# Substitutions in a minibinder against ribosomal RNA large subunit methyltransferase E

The target was ribosomal RNA large subunit methyltransferase E from Anaplasma marginale.

Target sequence: MLAKKHGYRSRSAYKLIDIDCKFKLLQRGRYVLDLGSCPGGWAQVAAERVAEGGKAHVVAVDMAPMERIPNVDFVQCDVEHSPELLRAALQDRKFDVVLSDMAPKSCGHRQVDHANIINLCEMALDLAVEFLRSGGSFVTKILQGEYEQEFRRSLQYYFASVTYFKPKSSRSESSEIYLVGTKFKNPEHPYGNSEDAPSEC

Starting binder sequence: MRSVERPGLRIRVGDRSITVEANITNPRVLERLAASLVREYFPDIEVAGPPDLSRTPDGRLRMRLPARRAGGAESLSVEVTLPRRFVRFLRR

Predicted complex (target, then binder):
């Protein structure tokens, strides 16, 4: 455990480990897009778990540079302001899992900070809808706050199952929580079972 | 983020204004946040009707909230502007 802990670039790696323990998203051979990856802790966990053959299955994306990770392709891109550059880099690629642990810098105002996190979540969801295969999964950090229901409804439209998850590694009085969408419903196949309906209030 | 353009969400009432570092693309979130900020920073102002959304000539989202001074008859407008960025609208 301590040796693995020293091998990760960020303590947030253990949050993804907790998420994968419950949802089993990172299986060998799966393709993963990691948004806001720097310094690369989530990309390291993903690469270890999905590795198959000598081919990279993880694409890590961040505006900040980061050190190379074996079997991870890195795209330096500001996805918030220049998402077209990511689209150009990815072209026709599709993914089984899209991950986002992005959070904006806190400005000290609770409602503004929450609105800014929801903005990042909605941007990450737009990319996930574009790049996920049918049946794929999406994970995003979302702080508890006033605007979370608007975003949750968006996920329920696209995913057969939407679950809140608080990692065990988040033991403080943190408002940190994740939303996990599984069984992505390709927009070209809009019908689904009744639990996919967004009208739950 | 680089300091290419600094002022985030700007809320103006007459000669008074505030700016917060916000990048909001959801119009519903923008409306709710703007109402909350008006209540907090301009407690003498009551929002009096639904917002009117438009774009400035340079492409920024603008929200105009009809308002009045609390306890008075003076009609005014709360003007909310965002940086020059694409703002998502609900697809439905």
């Amino acid at each position: 455990m301590l040796a693995k802990k020293h091998g990760y670039r960020s303590r947030s790696a253990y949050k993804l480990i907790d998420i994968d323990c419950k949802f089993k998203l990172l299986q060998r051979g799966r393709y993963v897009l990691d948004l806001g990856s720097c310094p690369g802790g989530w990309a390291q966990v993903a690469a270890e778990r999905v590795a198959e053959g000598g081919k990279a299955h993880v694409v890590a994306v961040d505006m900040a540079p980061m050190e190379r990770i074996p079997n991870v392709d890195f795209v330096q891109c500001d996805v918030e302001h220049s998402p077209e550059l990511l689209r150009a880099a990815l072209q026709d690629r599709k993914f089984d899992v899209v991950l986002s642990d992005m959070a904006p810098k806190s400005c000290g105002h609770r409602q503004v900070d929450h609105a800014n996190i929801i903005n990042l979540c909605e941007m990450a969801l737009d990319l996930a809808v574009e790049f996920l295969r049918s049946g794929g999964s999406f994970v995003t950090k979302i702080l508890q706050g006033e605007y979370e229901q608007e975003f949750r409804r968006s996920l329920q439209y696209y995913f057969a199952s939407v679950t809140y998850f608080k990692p065990k590694s988040s033991r403080s009085e943190s408002s940190e929580i994740y939303l996990v969408g599984t069984k992505f419903k390709n927009p070209e196949h809009p019908y689904g079972n009744s639990e996919d309906a967004p009208s739950e209030c | 983020m680089r300091s290419v353009e600094r002022p985030g969400l700007r809320i103006r009432v007459g000669d008074r204004s505030i700016t917060v570092e916000a990048n909001i693309t959801n119009p519903r979130v923008l409306e709710r946040l703007a109402a909350s900020l008006v209540r907090e920073y301009f407690p003498d102002i009551e929002v009096a009707g639904p917002p009117d959304l438009s774009r400035t000539p340079d492409g920024r989202l603008r929200m105009r909230l009809p308002a009045r001074r609390a306890g008075g008859a003076e009609s005014l407008s709360v003007e909310v502007t965002l940086p020059r960025r694409f703002v998502r609208f609900l697809r439905r």

Every structure and binding effect described here was computed, not measured.

## The binder's helix and the loop leading into it

Under Leu33Ser + Tyr41His, predicted binding was far worse than for the starting design, which remained the parent. Binder Leu33 had nestled against target Gln111, Val112 and Tyr147, and binder Tyr41 against target His109. No reliable pose emerged afterwards. Small, polar serine probably could not replace leucine's packing, although neither substitution was tested alone.

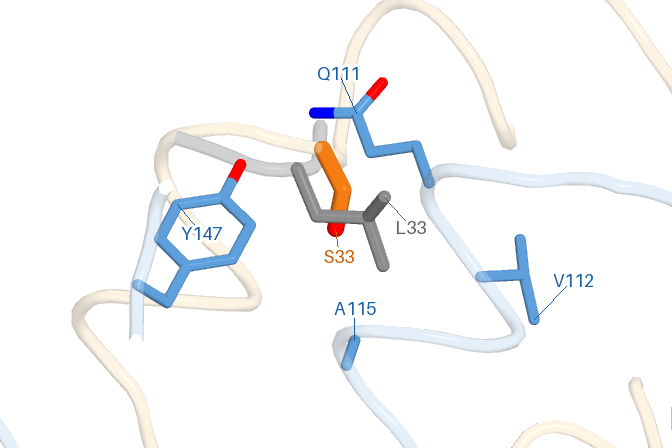
Leu33Ser is shown with the old side chain gray, the new one orange, and target Gln111, Val112, Ala115 and Tyr147 blue. Here and below, any dashes link polar atoms that lie close in one sampled model; only those that persist from model to model count as bonds in the text.

In the presence of Met1Thr + Ala22Tyr + Thr25Asn + Arg92Phe, modelled binding appeared greatly diminished, so the parent stayed. The new binder could not be placed with confidence. Its Ala22 had only grazed target Val112 and Asn116, and a bulky ring there may have crowded the interface, but the other substitutions could have contributed.

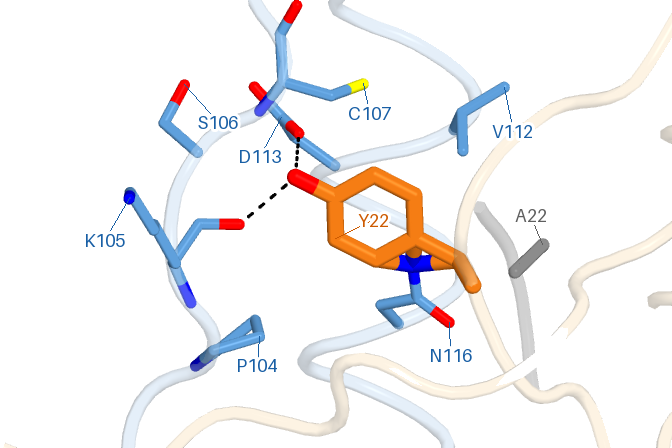
Ala22Tyr is shown near target Pro104, Cys107, Val112 and Asn116.

The predicted effect of Thr25Tyr + Arg92Trp on target engagement was negligible, and neither was kept. Binder Tyr25 retained the backbone hydrogen bond to target Asn119 but lost the side-chain one. At the binder's tail, Trp92 gained packing with target Pro198 and backbone hydrogen bonds with target Ser199. These changes may have cancelled out, or mattered little.

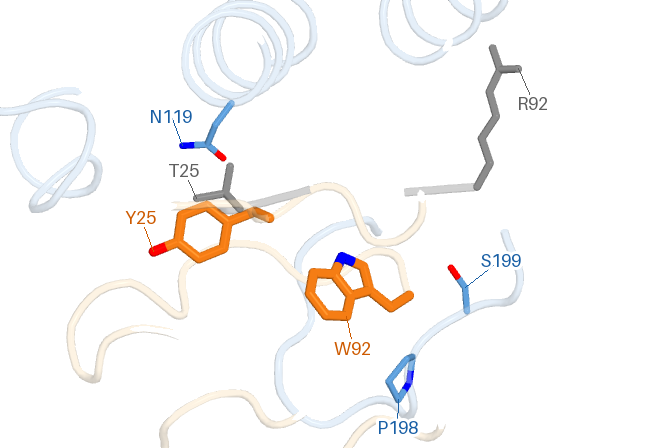
Thr25Tyr + Arg92Trp is shown with target Asn119, Pro198 and Ser199, the old binder overlaid on the new pose.

Put simply, Asn23Glu + Thr25Ser was predicted to make the binder stick more tightly, and this design became the parent. Binder Glu23 traded a hydrogen bond with target Glu80 for one with target His81, while its backbone still held target Asn116 and Asn119. Binder Ser25 preserved both bonds to target Asn119. Pairing a carboxylate with histidine may have outweighed repulsion from nearby Glu80, though the two substitutions were not separated.

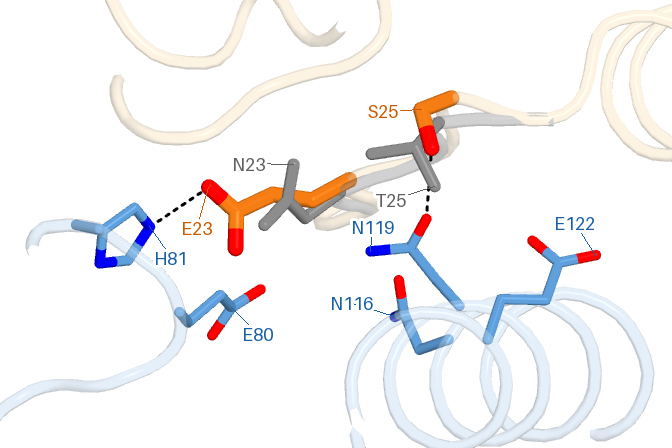
Asn23Glu + Thr25Ser is shown with target Glu80, His81, Asn116 and Asn119.

Under Ser25Thr + Val29Ile + Leu30Val + Phe86Leu, computed binding was slightly worse, leaving the parent in place. Binder Thr25 added a hydrogen bond to target Glu122, and binder Ile29 reached from the helix to target Ile118. Binder position 30 made no lasting contact either way, while Leu86 lost phenylalanine's packing against target His81. Added contacts thus did not guarantee a better design.

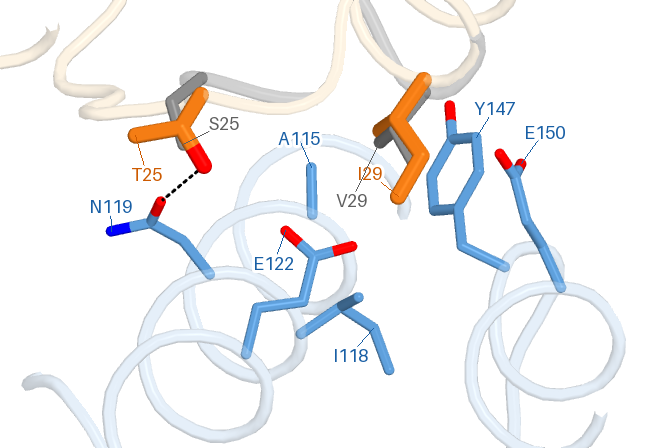
Ser25Thr + Val29Ile is shown with target Ile118, Asn119, Glu122 and Tyr147.

With Leu33Ala + Arg91Glu present, predicted binding appeared sharply diminished, and the design was dropped. It had no dependable pose. Alanine was probably too short to fill binder Leu33's place against target Gln111, Val112 and Tyr147. Binder Arg91 had formed a salt bridge with target Asp126, so reversing its charge may also have introduced repulsion.

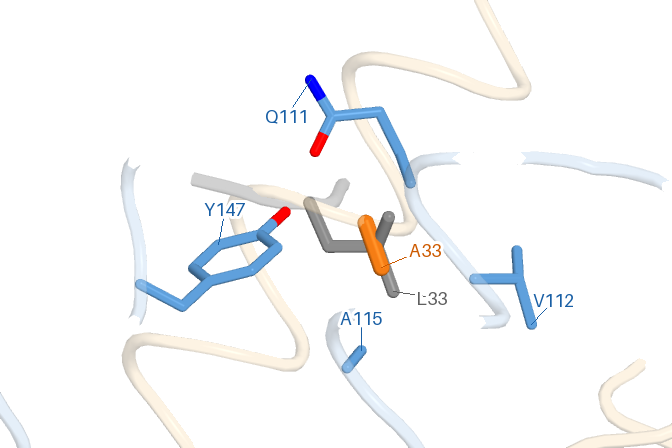
Leu33Ala is shown with target Gln111, Val112, Ala115 and Tyr147.

## The binder's termini and the interface rim

The computed effect of Val4Ile + Thr81Val on target engagement was a large improvement, making this design the parent. Binder Val4 had made no lasting contact. In a shifted pose, Ile4 lay against target Met102 and Leu120 and formed backbone-to-backbone hydrogen bonds with target Ala103 and Lys105. Its neighbours joined in: binder Ser3 and Arg6 touched target Lys105 and Pro104 respectively, and binder Glu5 formed a salt bridge with that lysine.

The larger hydrophobic side chain plausibly anchored the N-terminal loop. Binder position 81, in a strand, had no steady contact before or after, but an indirect contribution could not be excluded.

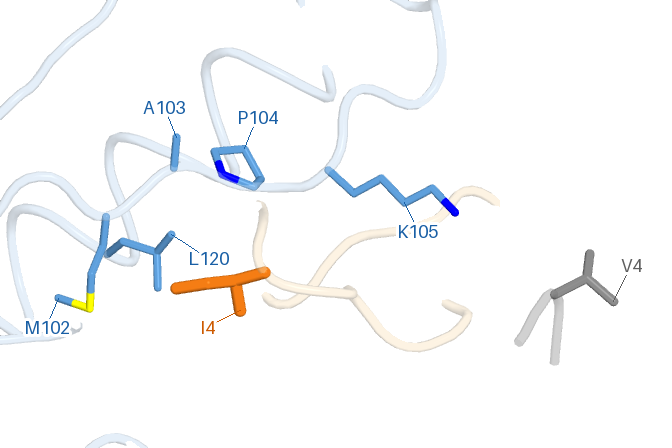
Val4Ile is shown with target Met102, Ala103, Lys105 and Leu120, the old binder overlaid on the new pose.

In short, with Ser36His + Arg91Val the binder was expected to stick much as before, so the parent was retained. In the binder's helix, His36 kept a hydrogen bond to target Gln111 and also leaned against it. Binder Val91 gave up the salt bridge to target Asp126, while binder Arg88 gained one with target Glu130. The bridge from position 91 therefore seemed dispensable here.

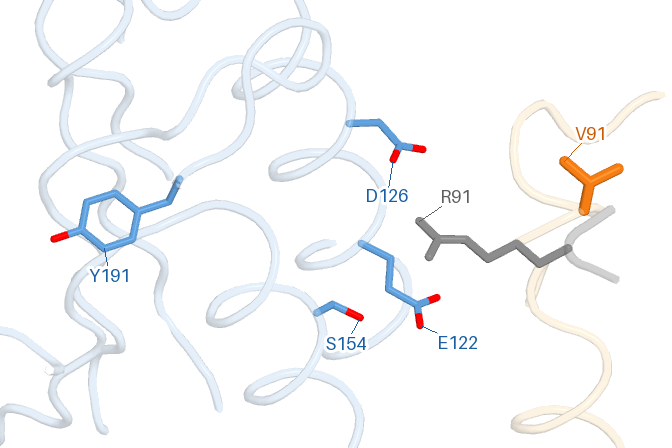
Arg91Val is shown with target Glu122, Asp126, Ser154 and Tyr191.

Under Ser3Glu + Phe86Leu, predicted binding was essentially unaffected, and the pair was not carried forward. Binder Glu3 rested against target Lys105 as serine had, forming no salt bridge despite their opposite charges. Binder Leu86 lost the ring's contacts with target Glu80 and His81. Gains elsewhere, including a backbone hydrogen bond between binder Arg2 and target Cys38, may have compensated.

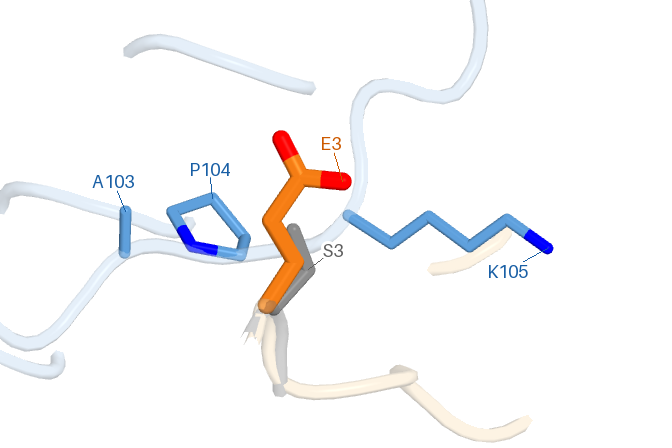
Ser3Glu is shown with target Ala103, Pro104 and Lys105.

## The binder face along the target's helices

In the presence of Met1Ser + Glu23Ala + Ile24Trp + Arg32Tyr, modelled binding appeared far weaker, and the parent stayed. No trustworthy pose was obtained, leaving only the old contacts as clues. Binder Glu23 had hydrogen-bonded to target His81, binder Ile24 had sat against target Ala115, and binder Arg32 had formed a salt bridge with target Glu146. Removing both charges while forcing tryptophan against a helix could have done harm in several ways.

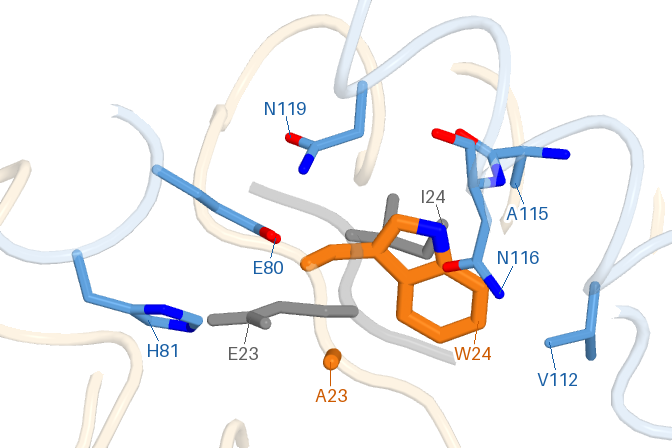
Glu23Ala + Ile24Trp is shown with target Glu80, His81, Ala115 and Asn116.

The predicted effect of Glu21His + Asn26Arg + Arg28Tyr + Arg32Tyr on target engagement was a large reduction, so none was adopted. The binder's new tyrosines still touched the target but lost the arginines' salt bridges to target Glu150 and Glu146. Binder His21 lost a backbone hydrogen bond to target Asn116, and the pose moved, taking binder Ile4 off target Met102. Binder Arg26 gained salt bridges with target Glu122 and Asp126, apparently too little to make up the losses.

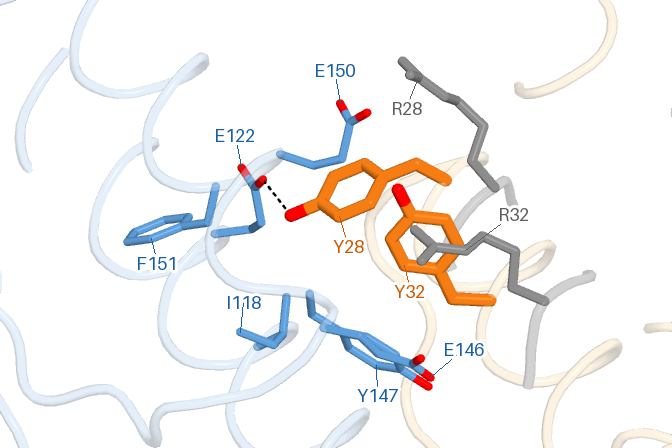
Arg28Tyr + Arg32Tyr is shown with target Glu122, Glu146, Tyr147 and Glu150.

Put simply, Ser3Glu + Ser25Thr + Glu31Phe + Ala35Glu was predicted to make the binder stick slightly more tightly, and this design became the parent. Binder Glu3 still touched target Lys105, and binder Thr25 kept both bonds to target Asn119. Phe31 and Glu35, in the binder's helix, made no lasting target contact, and binder Arg88 lost a salt bridge to target Asp126. The contacts did not explain the small gain.

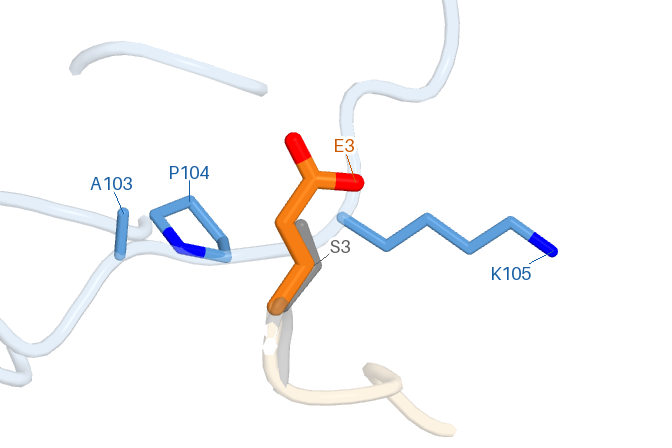
Ser3Glu is shown beside target Ala103, Pro104 and Lys105.

## The binder's N-terminal loop

Under Arg2Leu + Glu3Trp, computed binding was far worse, and the parent was kept. Binder Arg2 had formed a salt bridge with target Asp62 and lain against target Cys38 and Ala64, whereas leucine held none of these contacts. Binder Trp3 still touched target Lys105, but the pose shifted and binder Ile4 lost its backbone bonds and its contact with target Met102. Lost charge, added bulk or both may have dislodged the loop.

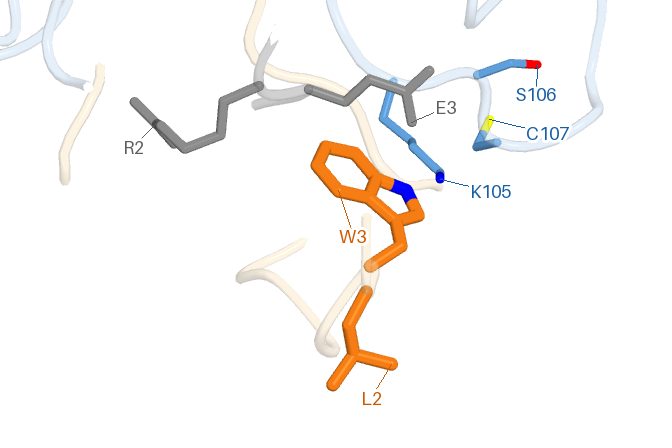
Arg2Leu + Glu3Trp is shown with target Lys105, Ser106 and Cys107, the old binder overlaid on the new pose.

With Ile4Tyr + Arg84Asn present, predicted binding appeared diminished, so the parent stood. Binder Tyr4 kept the backbone bonds and the packing with target Met102, but left target Leu120 for target Met63 and a hydrogen bond to target Asp62. Binder Arg2 lost its salt bridge to that aspartate, and binder Asn84 lost arginine's contact with target His81. The long, polar-tipped ring may have fitted less well than isoleucine, although its effect was not isolated.

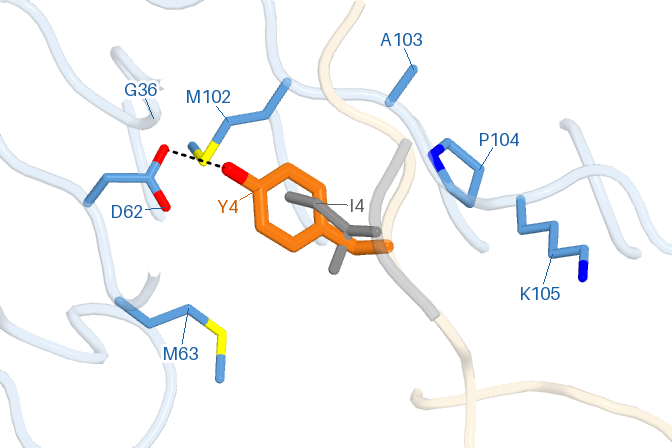
Ile4Tyr is shown with target Asp62, Met63, Met102, Ala103 and Lys105.

## The whole interface

The best design overall carried Ser3Glu + Val4Ile + Asn23Glu + Glu31Phe + Ala35Glu + Thr81Val, with binder position 25 back at threonine. Its predicted binding was far better than the starting design's, and its interface was modelled with confidence.

Final binder sequence: MREIERPGLRIRVGDRSITVEAEITNPRVLFRLAESLVREYFPDIEVAGPPDLSRTPDGRLRMRLPARRAGGAESLSVEVVLPRRFVRFLRR

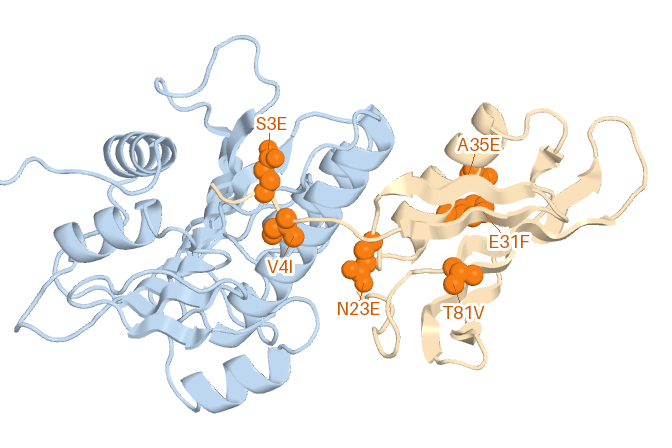
The final complex is shown with the target pale blue, the binder pale orange and side chains that differ from the start as orange spheres.

The predictions favored a binder with an anchored N-terminal loop: isoleucine at position 4 against target Met102 and Leu120, and arginine at position 2 facing target Asp62. In the binder's central loop, they favored glutamate at 23 beside target His81 and backbone bonds to target Asn116 and Asn119, with either serine or threonine at 25. The better designs also kept the binder's aliphatic Ile24 and Leu33 against target Ala115 and Val112, and its positive Arg28 and Arg32 against target Glu150 and Glu146.

The predictions disfavored designs that shrank binder Leu33, placed large aromatics at binder positions 3, 4, 22 or 24, or removed the arginines at 2, 28 or 32. Because every design combined substitutions, these preferences remained inferences about the individual positions.